# Fitting a minibinder to a glycosyltransferase 2-like protein

The surface this binder covered included a helix bearing both charged and hydrophobic side chains, along with a neighboring stretch of strand and loop. It belongs to a glycosyltransferase 2-like domain-containing protein from Bacteroidota. All structures and binding effects described here were computed, not measured in a lab.

Target sequence: MNKPTVSNITTSLIISTYNRSDALELCVKSVLRQSFLPDEIIIADDGSKEDTRKLIHQLAVSSVVPIIHVWHEDLGFRLASIRNRAIAKASKEYIIQIDGDIVLHKDFVKDHIRFAQKGSFVTGSRVLIKEALTKKC

Starting 72-residue binder: QYFVRTKKIIYEGLLFEVELVKDEDDNIISVTLLVIDENGNEEEVEIEPSELEGYSDTLLDVIEEIAERLNQ

In silico complex, binder last:
């Protein structure tokens, strides 16, 4: 497959969470207010209770961006495991990972994409993947 | 009897503290936003009772409005 054009990089935004539904709601809504929306949102959920699942479902129903809930049983703190499962679900070219307890400024995704596009001048696909996996806000 | 939960948010160089007050049935009684600018000046905004349902959208609107005003 040919490289996407600089303006066409697709983005998966992964949000980590555990039993903080009030914080997650603000975080997700700040993503939905971005000047440049991600192409999908993936919630990496380290075993939250039912109120978090209900919140995510409610947000997904009204969201213009697909929201995918990746959850595993609460067997203690296993954040790296759930993040890896979320990355495996990510279907887009550029991956952004954030904690679900922050509120994003309006140009957060746009700024990340601008960085990703600069990176494409110096590297092949392998470097782009590394930047996506390691960049966080 | 009420339960108080607070959360700190850093948004565009400003520190916001959100105070959520809930009753025993998990109903939201009040939402208060305290903003502290880079000089240590404080501003407090309480979400109107009529807007407590759907407070998260109102809170984000207020955060964005305050940040726009203070960062001019």
């Amino acid at each position: 497959m040919n490289k996407p054009t600089v303006s066409n990089i697709t983005t998966s935004l992964i949000i980590s969470t555990y039993n903080r539904s009030d914080a997650l709601e603000l975080c997700v809504k700040s993503v939905l207010r971005q000047s440049f929306l991600p192409d999908e949102i993936i919630i990496a959920d380290d075993g939250s209770k039912e109120d978090t699942r209900k919140l995510i479902h409610q947000l997904a129903v009204s969201s213009v961006v697909p929201i995918i809930h990746v959850w595993h049983e609460d067997l203690g703190f296993r954040l790296a495991s759930i993040r890896n499962r979320a990355i495996a679900k990510a279907s887009k070219e550029y991956i952004i990972q954030i904690d679900g307890d922050i509120v994003l400024h309006k140009d957060f995704v746009k700024d990340h994409i601008r960085f990703a596009q600069k990176g494409s001048f110096v590297t092949g696909s392998r470097v782009l993947i590394k930047e996506a996996l390691t960049k966080k806000c | 009897q009420y339960f108080v939960r607070t959360k700190k948010i850093i948004y565009e160089g400003l520190l916001f503290e959100v105070e959520l007050v809930k009753d025993e049935d998990d109903n939201i009684i009040s939402v208060t936003l305290l903003v502290i600018d880079e000089n240590g000046n404080e501003e407090e905004v309480e979400i109107e009772p009529s807007e407590l349902e759907g407070y998260s959208d109102t809170l984000l609107d207020v955060i964005e409005e305050i940040a726009e005003r203070l960062n001019q």

At the start, the binder's first strand ran past target residues D22, A23, D101, V103 and H105, while its first helix faced E25, L26, K29 and R33. Every mutation below is in the binder, and each mutant was compared with the baseline, the best design up to that point.

## 1. I10R/I66T

The predicted affinity of I10R/I66T came out ahead of the starting design's. I10 had only grazed target V103. Arginine formed salt bridges with target D99 and D101 and lay against I102, while its backbone hydrogen-bonded to those of D101 and V103 in a shifted pose.

Position 66 made no lasting contact either way, so a positive charge meeting an acidic patch is the likelier explanation, though it was not tested alone. This mutant became the baseline.

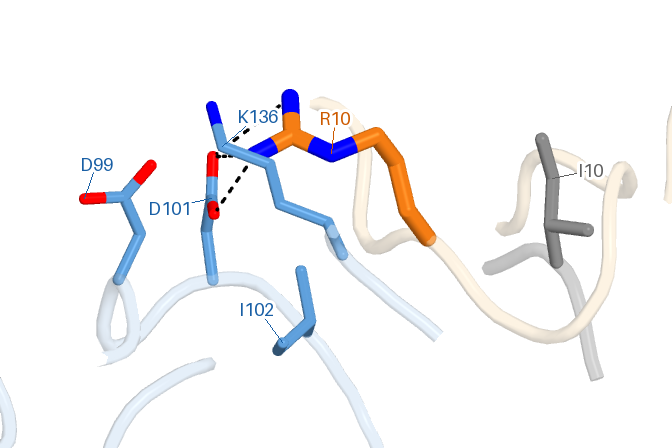
I10R near target D99, D101, I102 and K136, with the old side chain gray, the new one orange and target residues blue. Dashes in these pictures mark polar contacts in a single prediction; the discussion ignores those that don't recur across predictions.

## 2. K7F

With K7F, predicted association with the target improved greatly. K7 had offered a backbone hydrogen bond to target R20, whereas phenylalanine settled against D22, A23 and L26. The ring probably covered this partly nonpolar face better than a flexible, charged lysine could. Binder R5 also regained its salt bridge with target D22, and K7F was carried forward.

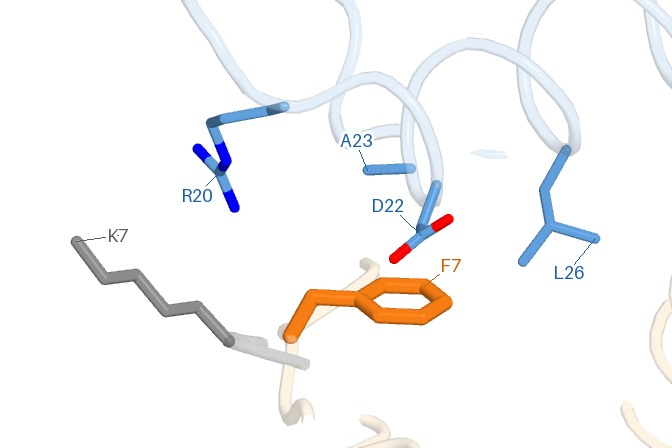
K7F with target R20, D22, A23 and L26.

## 3. L20K/L60D

L20K/L60D strongly disfavored binding in the model, and no reliable pose emerged. Binder L20 had touched target D22, and L60 had nestled among L26, K29, S30, R33 and V103. Burying a charge at position 60 was plausibly costly, although L20K may have contributed. The baseline stayed.

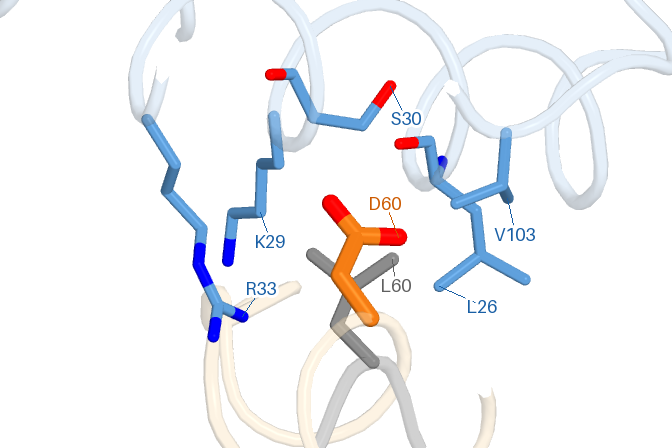
L60D, laid onto the baseline pose, with target L26, K29, S30, R33 and V103.

## 4. K8R/I9L/E12M

After K8R/I9L/E12M, the binder was predicted to hold on more loosely than the baseline. Leucine at position 9 reached target L26 but left I102, while positions 8 and 12 kept similar contacts. Elsewhere, binder D57 lost its salt bridge with target K29. No single culprit stood out, and the set was dropped.

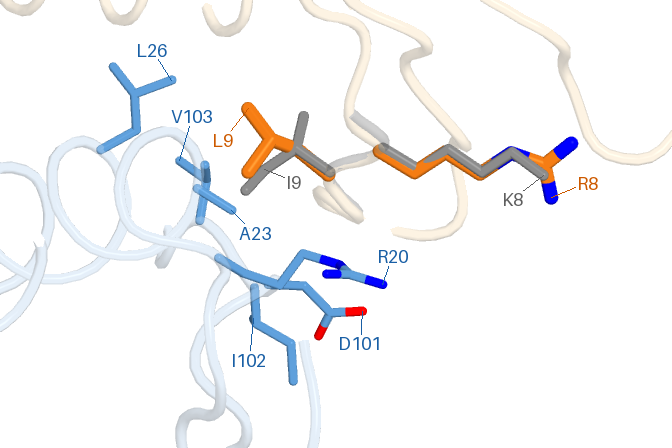
I9L and K8R with target R20, A23, L26, D101, I102 and V103.

## 5. R5K/F7I

The computed effect of R5K/F7I on binding was negative. Lysine preserved the salt bridge with target D22, but isoleucine fell short of target L26, which F7 had covered. That shorter reach may explain the loss. Neither mutation was kept.

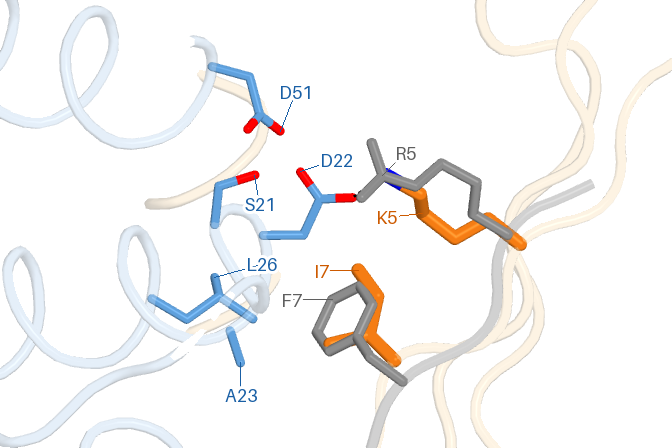
F7I and R5K with target S21, D22, A23, L26 and D51.

## 6. R5H

R5H was predicted to be affinity-neutral. The salt bridge with target D22 became a hydrogen bond, suggesting that a polar partner could suffice without a full charge. The baseline retained R5.

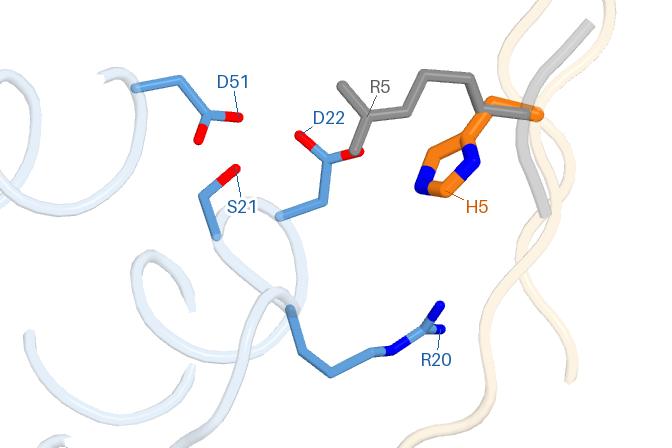
R5H with target R20, S21, D22 and D51.

## 7. I9V/D57W/L60F

In predicted affinity, I9V/D57W/L60F came out behind the baseline. The smaller valine lost touch with target D101 and I102, and tryptophan traded a salt bridge with K29 for packing against K29 and R33. F60 kept leucine's neighbors, but binder D61 no longer paired with R33. Any of these could have mattered, and the mutant was set aside.

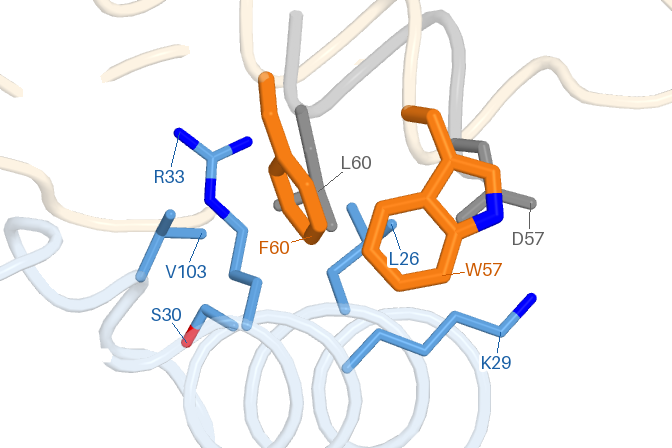
L60F and D57W with target L26, K29, S30, R33 and V103.

## 8. R5Y/E12I

With R5Y/E12I, modelled association deteriorated sharply. Tyrosine made no steady contact where R5 had paired with target D22, while I12 still rested on H105. Binder R10 also lost its bridge to target D99. Weaker pairing with these acids probably hurt, and the baseline stood.

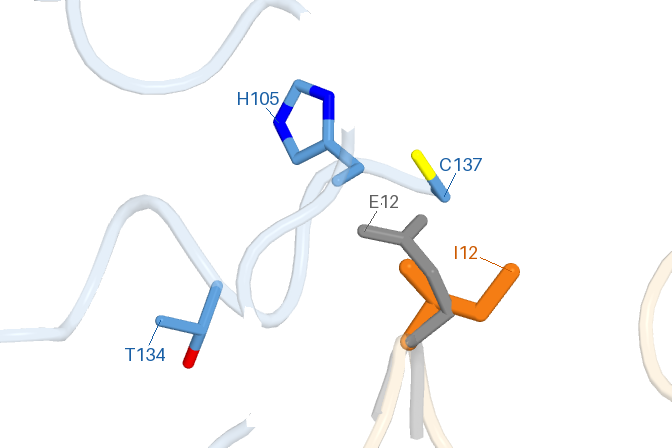
E12I with target H105, T134 and C137.

## 9. R10I/Y11F/D57E

R10I/Y11F/D57E heavily disfavored predicted binding, leaving no trustworthy pose. Baseline R10 had bridged to target D99, D101 and E131, Y11 had lain along V103, L104 and H105, and D57 had paired with K29. Losing the arginine is the leading suspect, since the other mutations were conservative, but it was not isolated. The mutant was discarded.

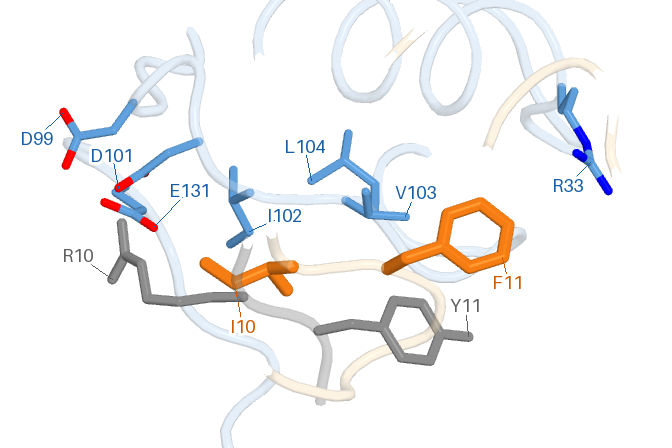
R10I and Y11F, laid onto the baseline pose, with target R33, D99, D101, I102, V103, L104 and E131.

## 10. S56P/D57R

After S56P/D57R, the modelled binder held on about as tightly as the baseline. Proline replaced serine's hydrogen bonds to target E25 and K29 with packing against both. R57 gave up the K29 salt bridge and sat near the like-charged R33. Either those polar links were dispensable or new packing compensated. The baseline did not change.

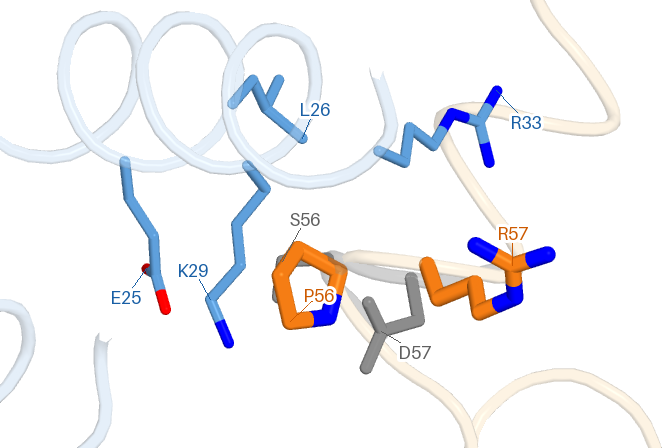
S56P and D57R with target E25, L26, K29 and R33.

## 11. L60W

The predicted effect of L60W was strongly negative, and the binder found no dependable pose. Leucine had fitted between the target's helix and V103, a space probably too tight for tryptophan. L60 stayed.

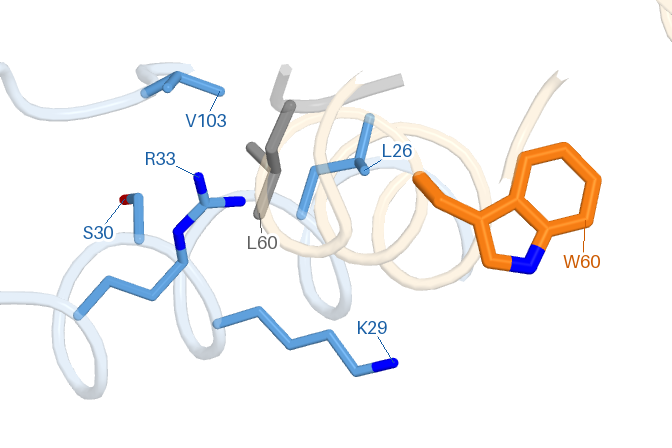
L60W, laid onto the baseline pose, with target L26, K29, S30, R33 and V103.

## 12. F7Y/D57R/D61N

F7Y/D57R/D61N was computed to be affinity-reducing. Tyrosine kept phenylalanine's contacts, but R57 had no steady partner, and N61 swapped a salt bridge with target R33 for a hydrogen bond. Removing both acids beside a basic patch may have been the cost, though the added hydroxyl cannot be excluded. None was adopted.

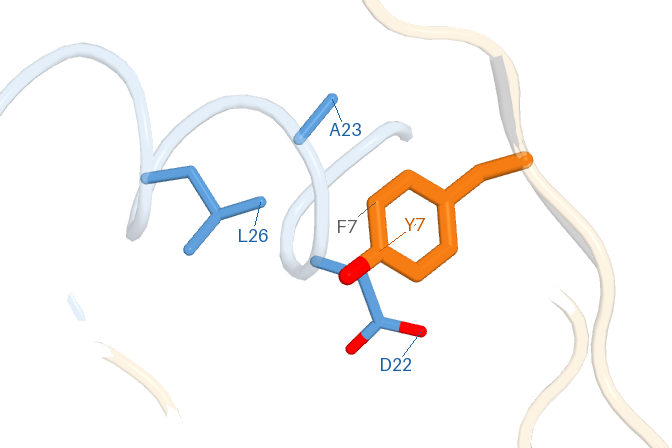
F7Y with target D22, A23 and L26.

## 13. L59D

The predicted affinity of L59D fell far behind the baseline's. Leucine had leaned on target L26, while aspartate made no lasting contact. The pose shifted, and binder S56 lost its hydrogen bonds to target E25 and K29. A charge seemed a poor match for this hydrophobic spot, and L59 remained.

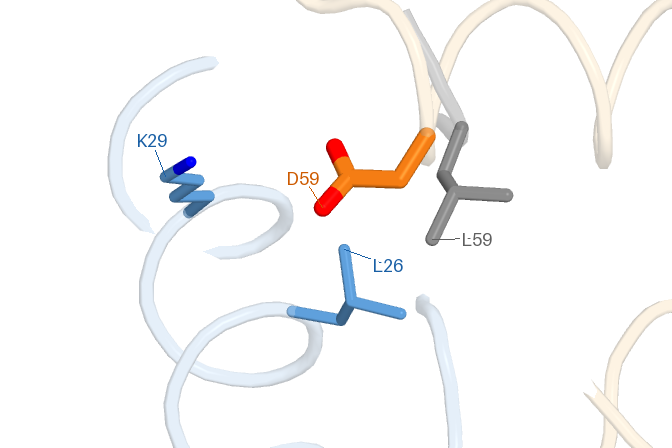
L59D with target L26 and K29.

## 14. G13R/S56F

With G13R/S56F, computed association weakened substantially. F56 lay against target E25 and L26 but lacked serine's hydrogen bonds, and R13 found no steady partner. Proline had also lacked those bonds without a net loss, so the ring's bulk or the removal of a flexible loop glycine seems likelier to blame. Both mutations were dropped.

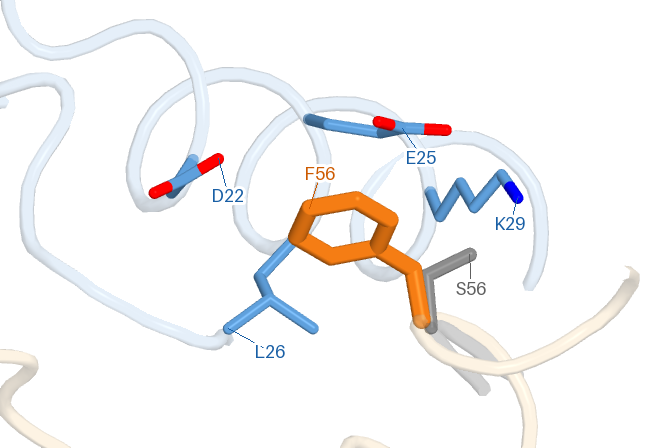
S56F with target D22, E25, L26 and K29.

## 15. K8L

K8L strongly disfavored binding in the prediction, although neither side chain more than brushed the target. Binder I9 lost contact with target I102, and R10 lost its D99 salt bridge. The effect may have been indirect, as position 8's own contacts did not explain it. K8 was retained.

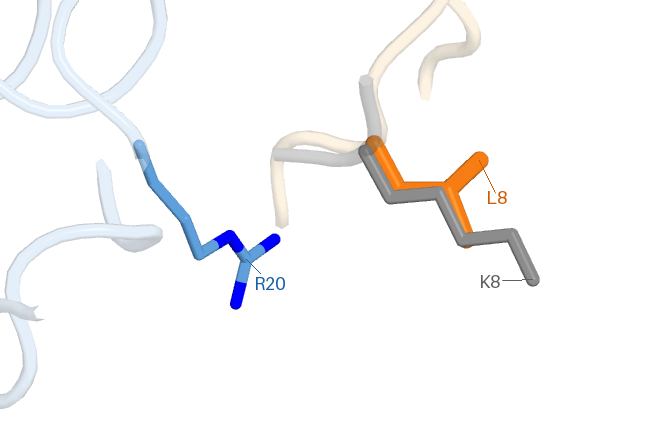
K8L with target R20.

## 16. E12H/D57Y/L60V

After E12H/D57Y/L60V, the binder was expected to hold on far more loosely. H12 still touched target H105, but tyrosine merely rested on K29 where aspartate had formed a salt bridge. Valine no longer reached target K29 or V103, perhaps underfilling leucine's space. The baseline was unchanged.

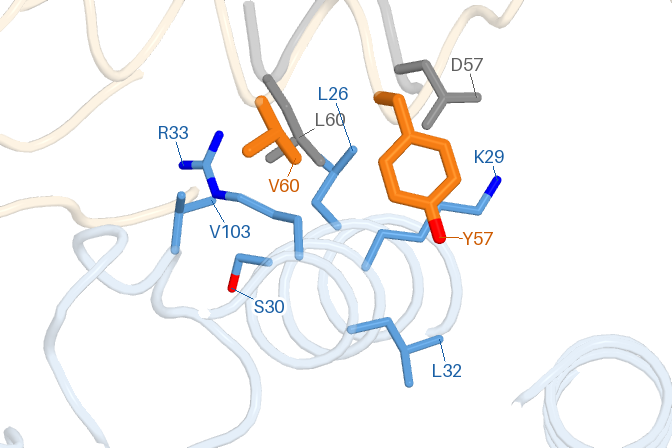
L60V and D57Y with target L26, K29, S30, L32, R33 and V103.

## 17. I9L/L59M/L70M

The predicted effect of I9L/L59M/L70M on binding was positive. L9 again exchanged target I102 for L26, M59 kept leucine's contact with L26, and position 70 stayed off the interface. Binder D57 gained a salt bridge with target R33, while S56 lost E25.

Better coverage of L26 may have helped, but I9L also appeared in the weaker mutant 4, so it cannot take the credit alone. All three mutations were carried forward.

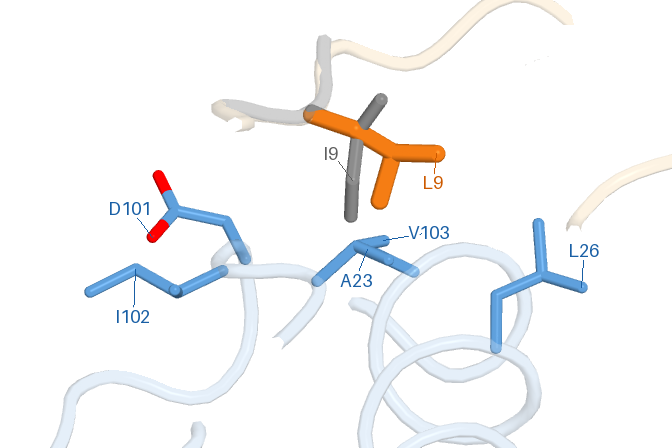
I9L with target A23, L26, D101, I102 and V103.

## What this target wants

The best design was mutant 17, which carried K7F/I9L/I10R/L59M/I66T/L70M. It had a confidently modelled interface and was predicted to bind far better than the start.

Final sequence: QYFVRTFKLRYEGLLFEVELVKDEDDNIISVTLLVIDENGNEEEVEIEPSELEGYSDTMLDVIEETAERMNQ

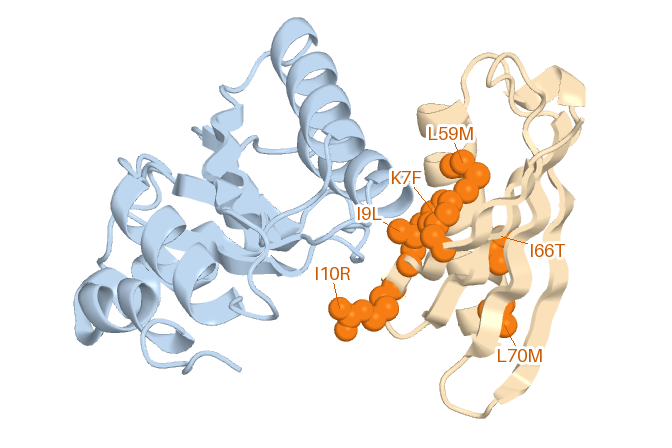
The final complex, with the target pale blue, the binder pale orange and side chains that differ from the start as orange spheres.

The predictions favored hydrophobic cover over target A23, L26 and V103: phenylalanine at binder position 7, leucine or isoleucine at 9, leucine or methionine at 59, and leucine at 60. Binder Y11 extended that cover toward target H105.

Around this core, they favored complementary polar groups. Binder R10 met target D99 and D101, arginine or histidine at position 5 met D22, and acids at 57, 61 and 64 faced R33, though D57 could be replaced in one pairing.

The predictions argued against aspartate at binder position 59, tryptophan at 60 and leucine at the seemingly peripheral position 8. Less certainly, because other mutations came along, they also disfavored losing R10, adding bulk at 56, or making position 60 smaller or charged.